# Substitutions in a minibinder against a DUF3232 domain-containing protein

The surface that the binder covered on its target, a DUF3232 domain-containing protein, was mostly helical, mixing nonpolar and charged side chains, with a loop alongside. The binder was a 72-residue minibinder with two helices.

Target sequence: MTNIEKIKQLAGAVDTDLQEEVESVIINAGKYVAAVTTMECAALNLQNRKGEDYRSEVSRTDTARSRVHNAFIDSVNFANKLADSFGTEKIYTGGPERRDYGDFAFAIVKEIYDNRQ

Starting binder sequence: MTKPELFEGPVKLFELIRKERDEALEKAEKEGFSEDERNEELAKVGEKNKKNVKELNKDFKEKLEQYFKERQ

A model of the two together, with the target as the first chain:
């Protein structure tokens, strides 16, 4: 099964009041990819600025990225706990590091675009 | 050809930005750019894609809303 199919399966298995928690995995994946792309672009824009302002701009976008990264990781781990409780496959069985979760977010977003009609 | 990459999703835009960065670095090395000249080339990549990133984030939000509706 694809990542999206596992997430959909879990969303169908949990109690109705938990469906938004499962769907938040996809939303947070999108936010993470957007935040990484925004930070990358900001860092490039500020390469030729050697004054005091560019450091704060890069730091601000990196902080925003880090917060969404944490939210995505938390939503994935919670969804895995729900999978255990409701008897479906875990949605994530990859590596334990933050980069591994980031790669998972990118895979989810790529699947959404690959599966659009 | 920036329009097709924009509509192919945020992962593709991220890959494009990284590719353009690497091309700028390669140009700077081959042409013997100073550190300041190299950094100016990188800033051009960032500025060029600033609007694309903003538009893509909006487009992705719309795609997610459509995706959840198709699930119903």
């Amino acid at each position: 099964m694809t990542n999206i199919e596992k997430i959909k399966q879990l969303a169908g298995a949990v109690d109705t009041d938990l469906q938004e928690e499962v769907e938040s995995v996809i939303i947070n994946a999108g936010k993470y990819v957007a935040a990484v792309t925004t930070m990358e672009c900001a860092a490039l824009n500020l390469q030729n600025r050697k004054g005091e302002d560019y450091r704060s701009e890069v730091s601000r976008t990196d902080t925003a990225r880090s917060r969404v990264h944490n939210a995505f990781i938390d939503s994935v781990n919670f969804a895995n706990k729900l999978a255990d409780s409701f008897g479906t496959e875990k949605i994530y069985t990859g590596g334990p590091e933050r980069r591994d979760y980031g790669d998972f977010a990118f895979a989810i977003v790529k699947e959404i675009y690959d599966n659009r009609q | 050809m920036t329009k097709p990459e924009l509509f192919e999703g945020p992962v593709k835009l991220f890959e494009l930005i990284r590719k353009e960065r690497d091309e700028a670095l390669e140009k700077a090395e081959k042409e013997g750019f100073s550190e300041d000249e190299r950094n100016e080339e990188l800033a051009k990549v960032g500025e060029k894609n600033k609007k694309n990133v903003k538009e893509l984030n909006k487009d992705f939000k719309e795609k997610l809303e459509q995706y959840f509706k198709e699930r119903q």

All structures and effects on binding were computed, and none was tested by experiment. Each variant was made from the best design so far and compared with it, and every substitution was in the binder.

## F14H/A43S

F14, on binder helix 1, lay against target V36 and F106, while A43, on helix 2, touched target N48. The binder bearing F14H/A43S was predicted to engage the target more tightly than the starting design, and both substitutions were carried forward.

H14 stayed against target F106, touched T37 and hydrogen-bonded to E40. S43 formed hydrogen bonds with the target loop's backbone at L44, L46 and Q47. These bonds may have outweighed a lost salt bridge between binder R21 and target E40, although this variant could not apportion the credit.

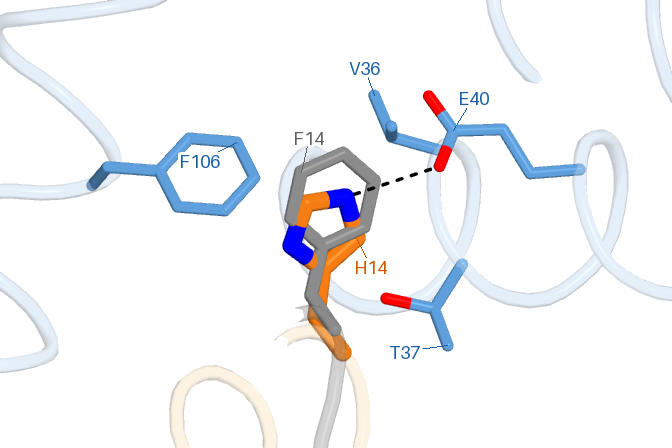
F14H, with the old side chain in gray, the new one in orange, and target V36, T37, E40 and F106 in blue. Only one of the repeated predictions is pictured each time, with dashes for its possible hydrogen bonds; the text goes by what most predictions agree on, which may be fewer bonds.

## V11E

Binder V11, on helix 1, nestled against target F106, V109 and K110. The modeled complex with the V11E variant was weaker than that of the best design so far. The glutamate found no lasting partner, probably because a charged group is costly to bury in a largely nonpolar patch.

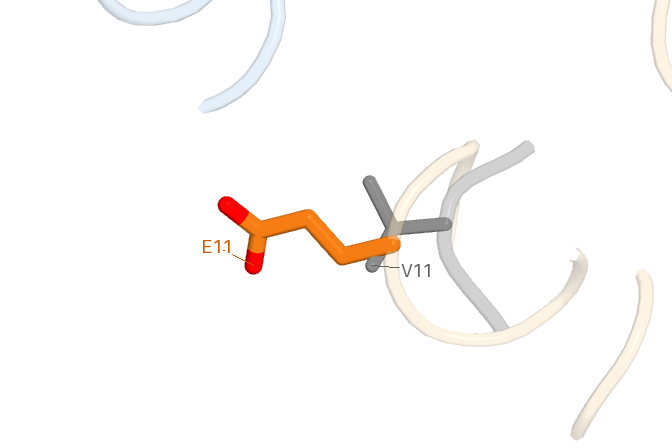
V11E, with the old binder laid onto the new pose.

## S43P

Binder S43 held the target loop, partly through a hydrogen bond between its own backbone and that of target L44. S43P was predicted to be a large setback, and the binder could not be placed reliably on the target. Proline lacks both a hydroxyl and a backbone NH and tends to distort helices, any of which could have undone the loop contact.

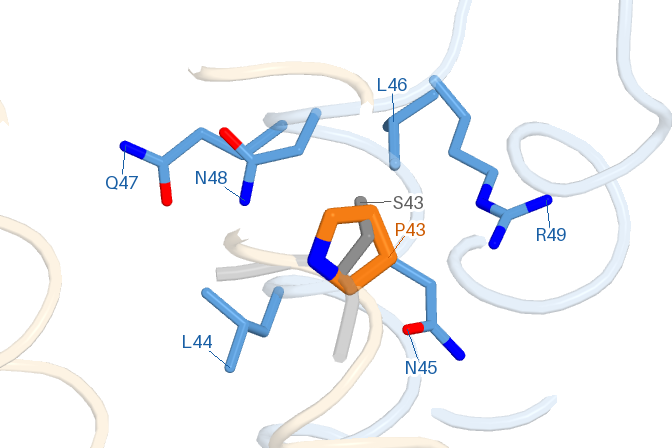
S43P beside target residues L44 through R49.

## R18K

Binder R18, on helix 1, formed a salt bridge with target E40. With R18K, the binder was expected to engage the target less tightly than the best design so far. Lysine kept the charge but made no stable contact, suggesting that the bridge needed arginine's longer reach or its broad guanidinium group.

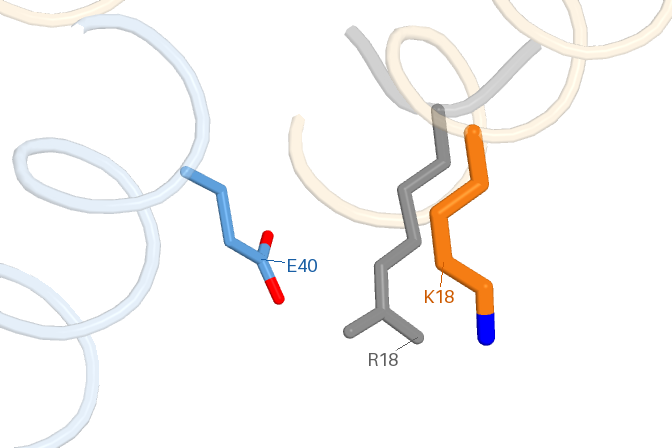
R18K with target E40.

## F68R

Binder F68, near the end of helix 2, rested on target E23, I26 and I27. The complex with the F68R variant was computed to be tighter than that of the best design so far, and the substitution was kept.

R68 lay near the like-charged target K31, which does not explain the gain. However, the binder shifted, bringing its P4 against target I112 and R116 and its F7 against target I26. The benefit may have come from this new seating of helix 1.

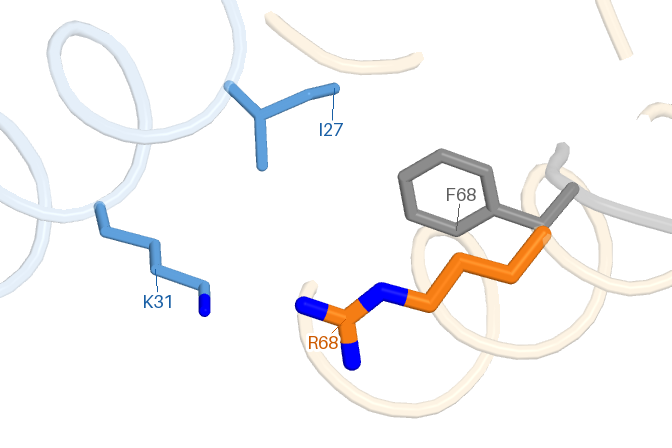
F68R with target I27 and K31, the old binder laid onto the new pose.

## E8M/S43G

Binder E8, on helix 1, leaned on target Y113, while binder S43 now hydrogen-bonded to target N45 and touched N48. E8M/S43G was, by prediction, a large setback.

M8 had no steady partner, G43 only grazed the loop, and the binder shifted, losing the contacts just gained by its P4 and F7. Glycine may have loosened helix 2 and its hold on the loop, but the two substitutions' effects could not be separated.

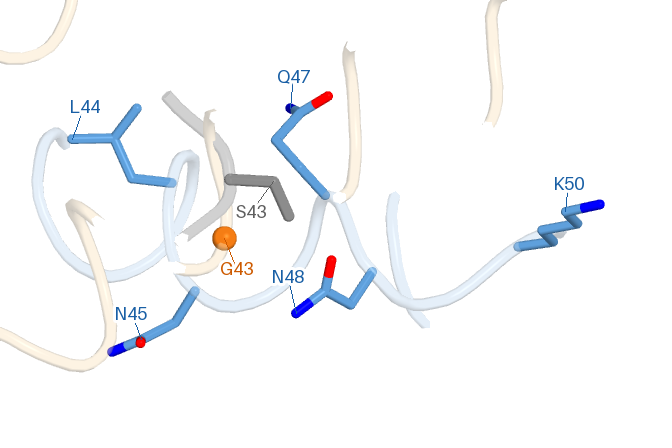
S43G with target L44, N45, Q47, N48 and K50.

## K12M

Binder K12, on helix 1, also lay against target Y113. The binder bearing K12M was predicted to hold the target less tightly than the best design so far. Methionine still touched that tyrosine, so the local contacts do not explain the result, although the distant hydrogen bond from binder S43 to target N45 disappeared.

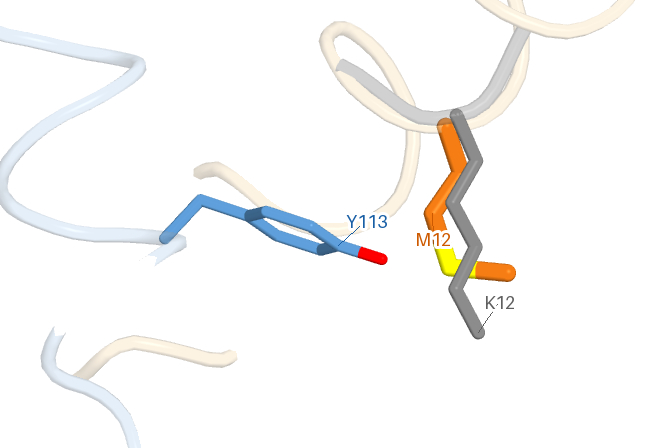
K12M with target Y113.

## F7W/I17F

On helix 1, binder F7 touched target I26, G30, V109 and I112, and binder I17 touched target C41. The modeled complex with the F7W/I17F variant was far weaker than that of the best design so far.

W7 exchanged target V109 for I27, and F17 spread over target T37, E40, C41 and L44. Binder P4 lost target I112, and binder H14 lost its hydrogen bond to target E40. The larger rings may have crowded their neighbors, though neither can be blamed individually.

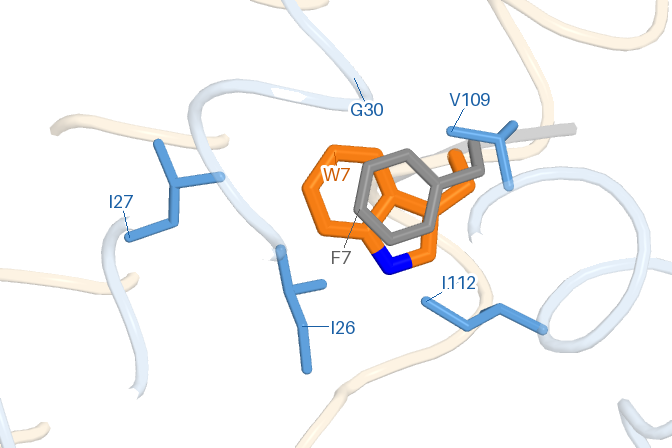
F7W with target I26, I27, G30, V109 and I112.

## E8Q

Binder E8, which touched target Y113, was replaced by its neutral amide counterpart. The prediction made E8Q a likely setback. Q8 held no lasting contact, and the salt bridge from binder E15 to target K110 was lost. Since methionine had also lost the tyrosine contact, the negative charge may have helped position this stretch of helix.

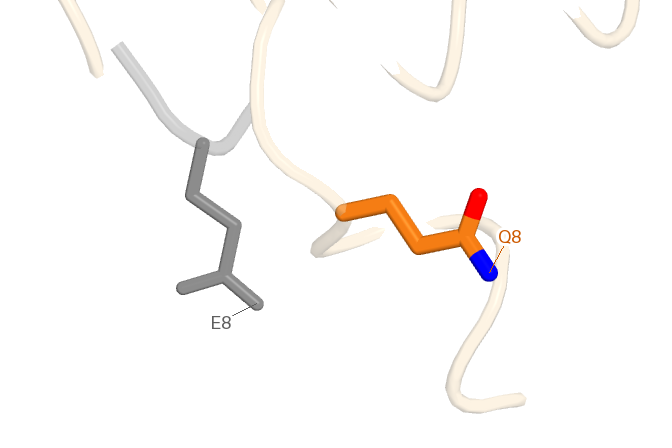
E8Q, with the old binder superimposed on the new pose.

## I17V

Binder I17 sat against target C41. The binder bearing I17V was expected to engage the target less tightly than the best design so far. Valine, one carbon smaller, merely brushed target T37 and L44, and binder H14 lost its bond to target E40. Isoleucine probably filled a space that valine could not.

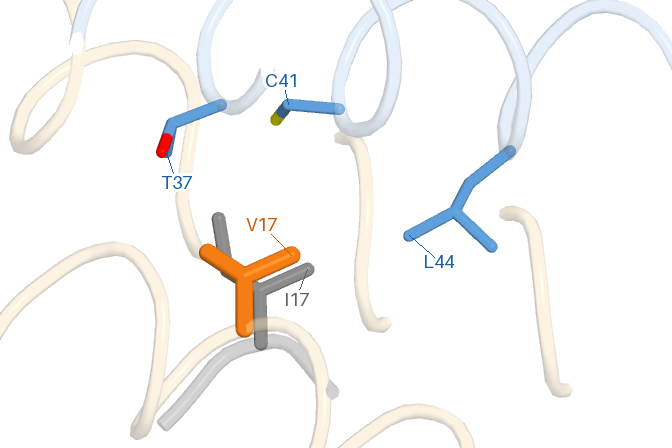
I17V with target T37, C41 and L44.

## H14F

Binder H14 touched target T37 and F106 and hydrogen-bonded to target E40, and this substitution restored the starting residue. The complex with the H14F variant was computed to be far weaker than that of the best design so far.

Phenylalanine lay against target V36, T37 and F106 but could not bond to the carboxylate. This variant isolated position 14 and suggested that histidine's polar ring mattered, at least in this background.

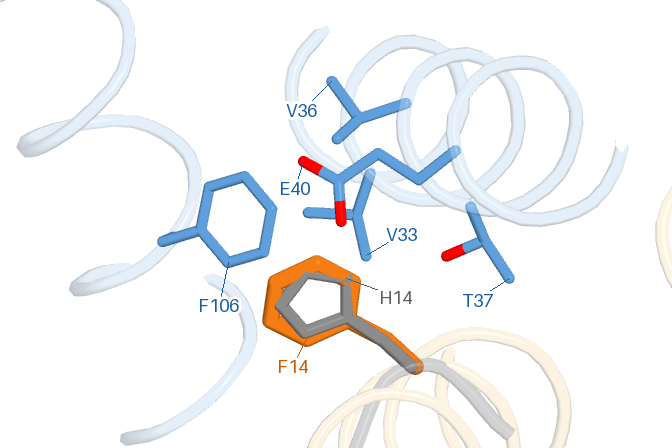
H14F with target V33, V36, T37, E40 and F106.

## E15V

Binder E15, on helix 1, formed a salt bridge with target K110. E15V was a predicted setback. Valine made no stable contact, and the bond from binder H14 to target E40 also vanished. Loss of the charge pair is the simplest explanation.

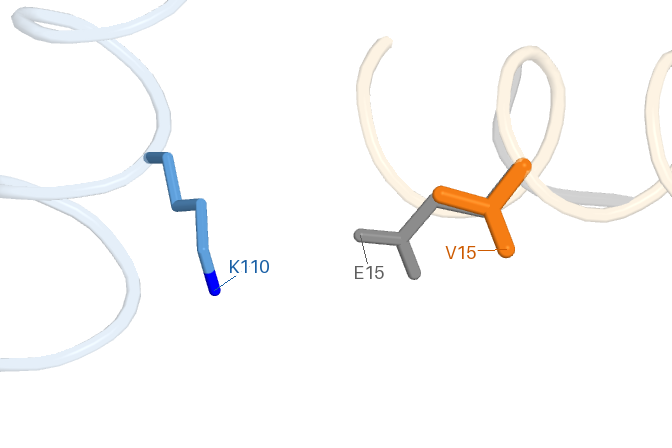
E15V with target K110.

## F7L

Binder F7 spanned target I26, G30, V109 and I112. The binder bearing F7L was predicted to engage the target more tightly than the best design so far, and the substitution was carried forward.

Leucine retained only target V109 and I112, while binder L56 gained contact with target A34. A smaller nonpolar side chain may have let the helices settle more comfortably, even though it touched less of the target itself.

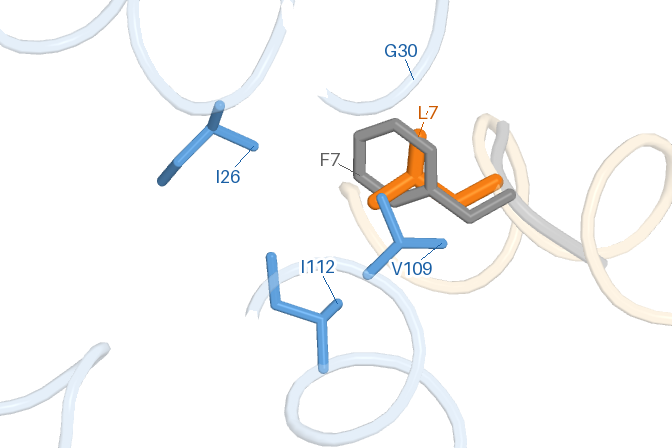
F7L with target I26, G30, V109 and I112.

## L56D

Binder L56, on helix 2, covered target A34 and T37. The modeled complex with the L56D variant was much weaker than that of the best design so far. Aspartate found no steady partner, and the binder shifted, breaking the salt bridge from its K3 to target E23. A short, charged side chain probably could not replace leucine's nonpolar packing.

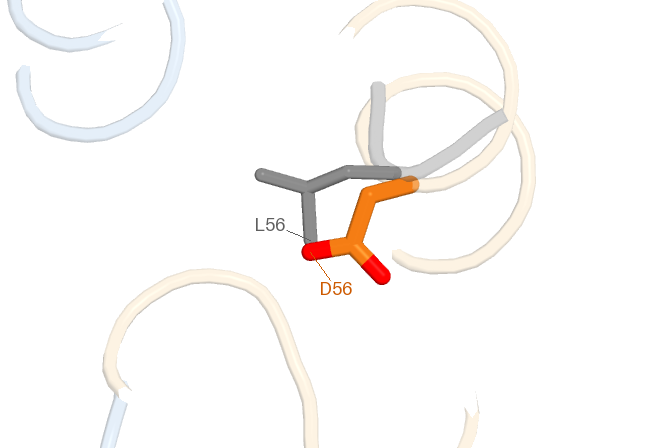
L56D, with the old binder laid onto the new pose.

## E40D

The binder's own E40, on helix 2, hydrogen-bonded to target N48. E40D was predicted to be a wash and was not kept. The shorter aspartate lost that bond, which suggests it had contributed little, perhaps because water could satisfy the same groups.

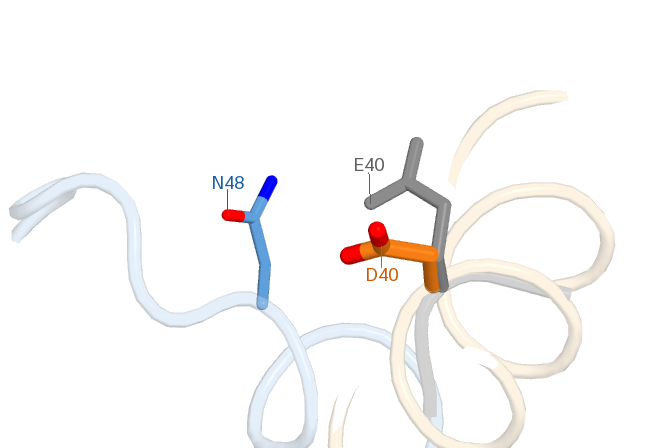
Binder E40D with target N48.

## L16K

Binder L16, on helix 1, had no lasting contact with the target. With L16K, the binder was expected to engage the target more tightly than the best design so far, and the substitution was kept.

K16 had no steady partner either, so its own contacts do not explain the gain. Elsewhere, binder E35 formed a salt bridge with target R49, and binder N39 and L42 met target L46. The effect may have been an indirect adjustment of helix 2 against the loop.

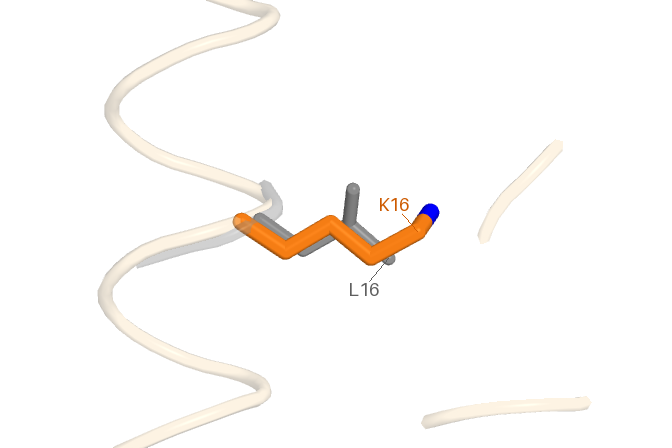
L16K, with no target residue close enough to be drawn.

## L7G

Binder L7 rested on target V109 and I112. The complex with the L7G variant was computed to be far weaker than that of the best design so far. Glycine lost that packing, and the binder shifted, separating its K3 from target E23 and I26 and its P4 from target I112. Position 7 apparently benefited from trimming to leucine but still needed a nonpolar side chain.

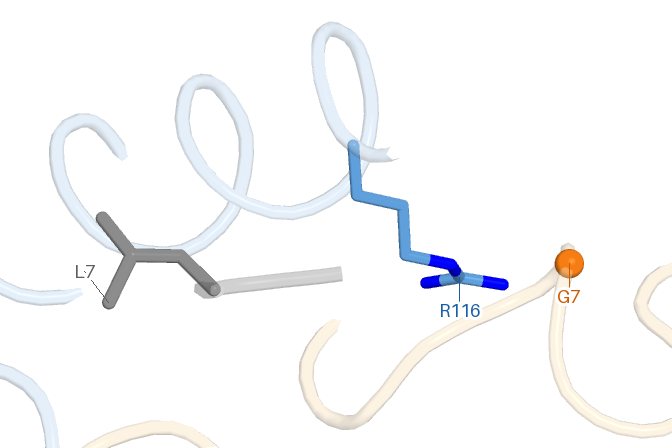
L7G with target R116, the old binder superimposed on the new pose.

## E40N

Binder E40 by now only grazed target Q47. E40N was a wash in the prediction and was not kept. Asparagine brushed the same residue. Together with E40D, this suggested that neither length nor charge mattered much here.

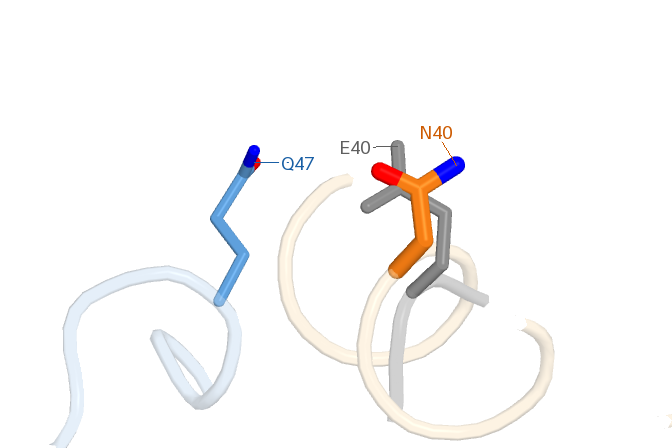
Binder E40N with target Q47.

## The design bearing F7L/F14H/L16K/A43S/F68R

The best design overall carried these five substitutions. It was predicted to bind far more tightly than the starting design, and its interface was modeled with confidence.

Final binder sequence: MTKPELLEGPVKLHEKIRKERDEALEKAEKEGFSEDERNEELSKVGEKNKKNVKELNKDFKEKLEQYRKERQ

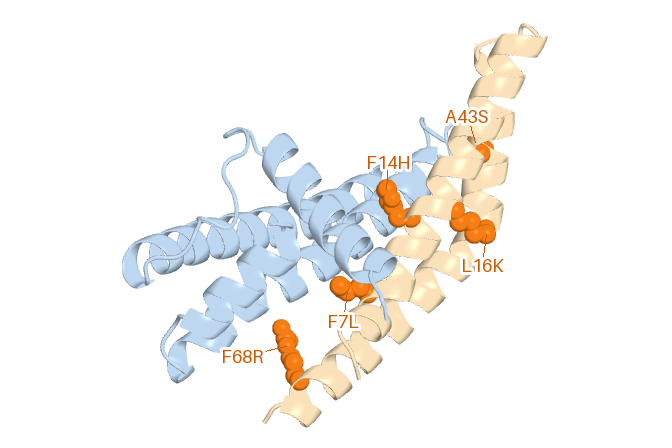
The whole final complex, with the target in pale blue, the binder in pale orange, and the side chains that differ from the start as orange spheres.

## What this target wants from a binder

The predictions favored medium-sized nonpolar side chains against the target's helices: binder L7 on target V109 and I112, binder V11 on target V109 and Y113, binder I17 on target C41, and binder L56 on target A34 and T37.

Around these, they favored specific polar partners: binder H14 and R18 for target E40, binder E15 for target K110, and binder E8 and K12 beside target Y113. Serine at binder position 43 suited the target loop's backbone, although its advantage over alanine was never isolated. Binder K16 and R68 seemed to help indirectly, while binder position 40 tolerated both replacements tried.

The predictions argued against acidic residues at binder positions 11 and 56, glycine at 7, proline at 43 and phenylalanine at 14. Glycine at 43 and larger rings at 7 and 17 were suspect, but were tried only in pairs of substitutions. Even the conservative R18K, I17V and E8Q were disfavored, so the predictions supported preserving the exact reach and charge of those side chains.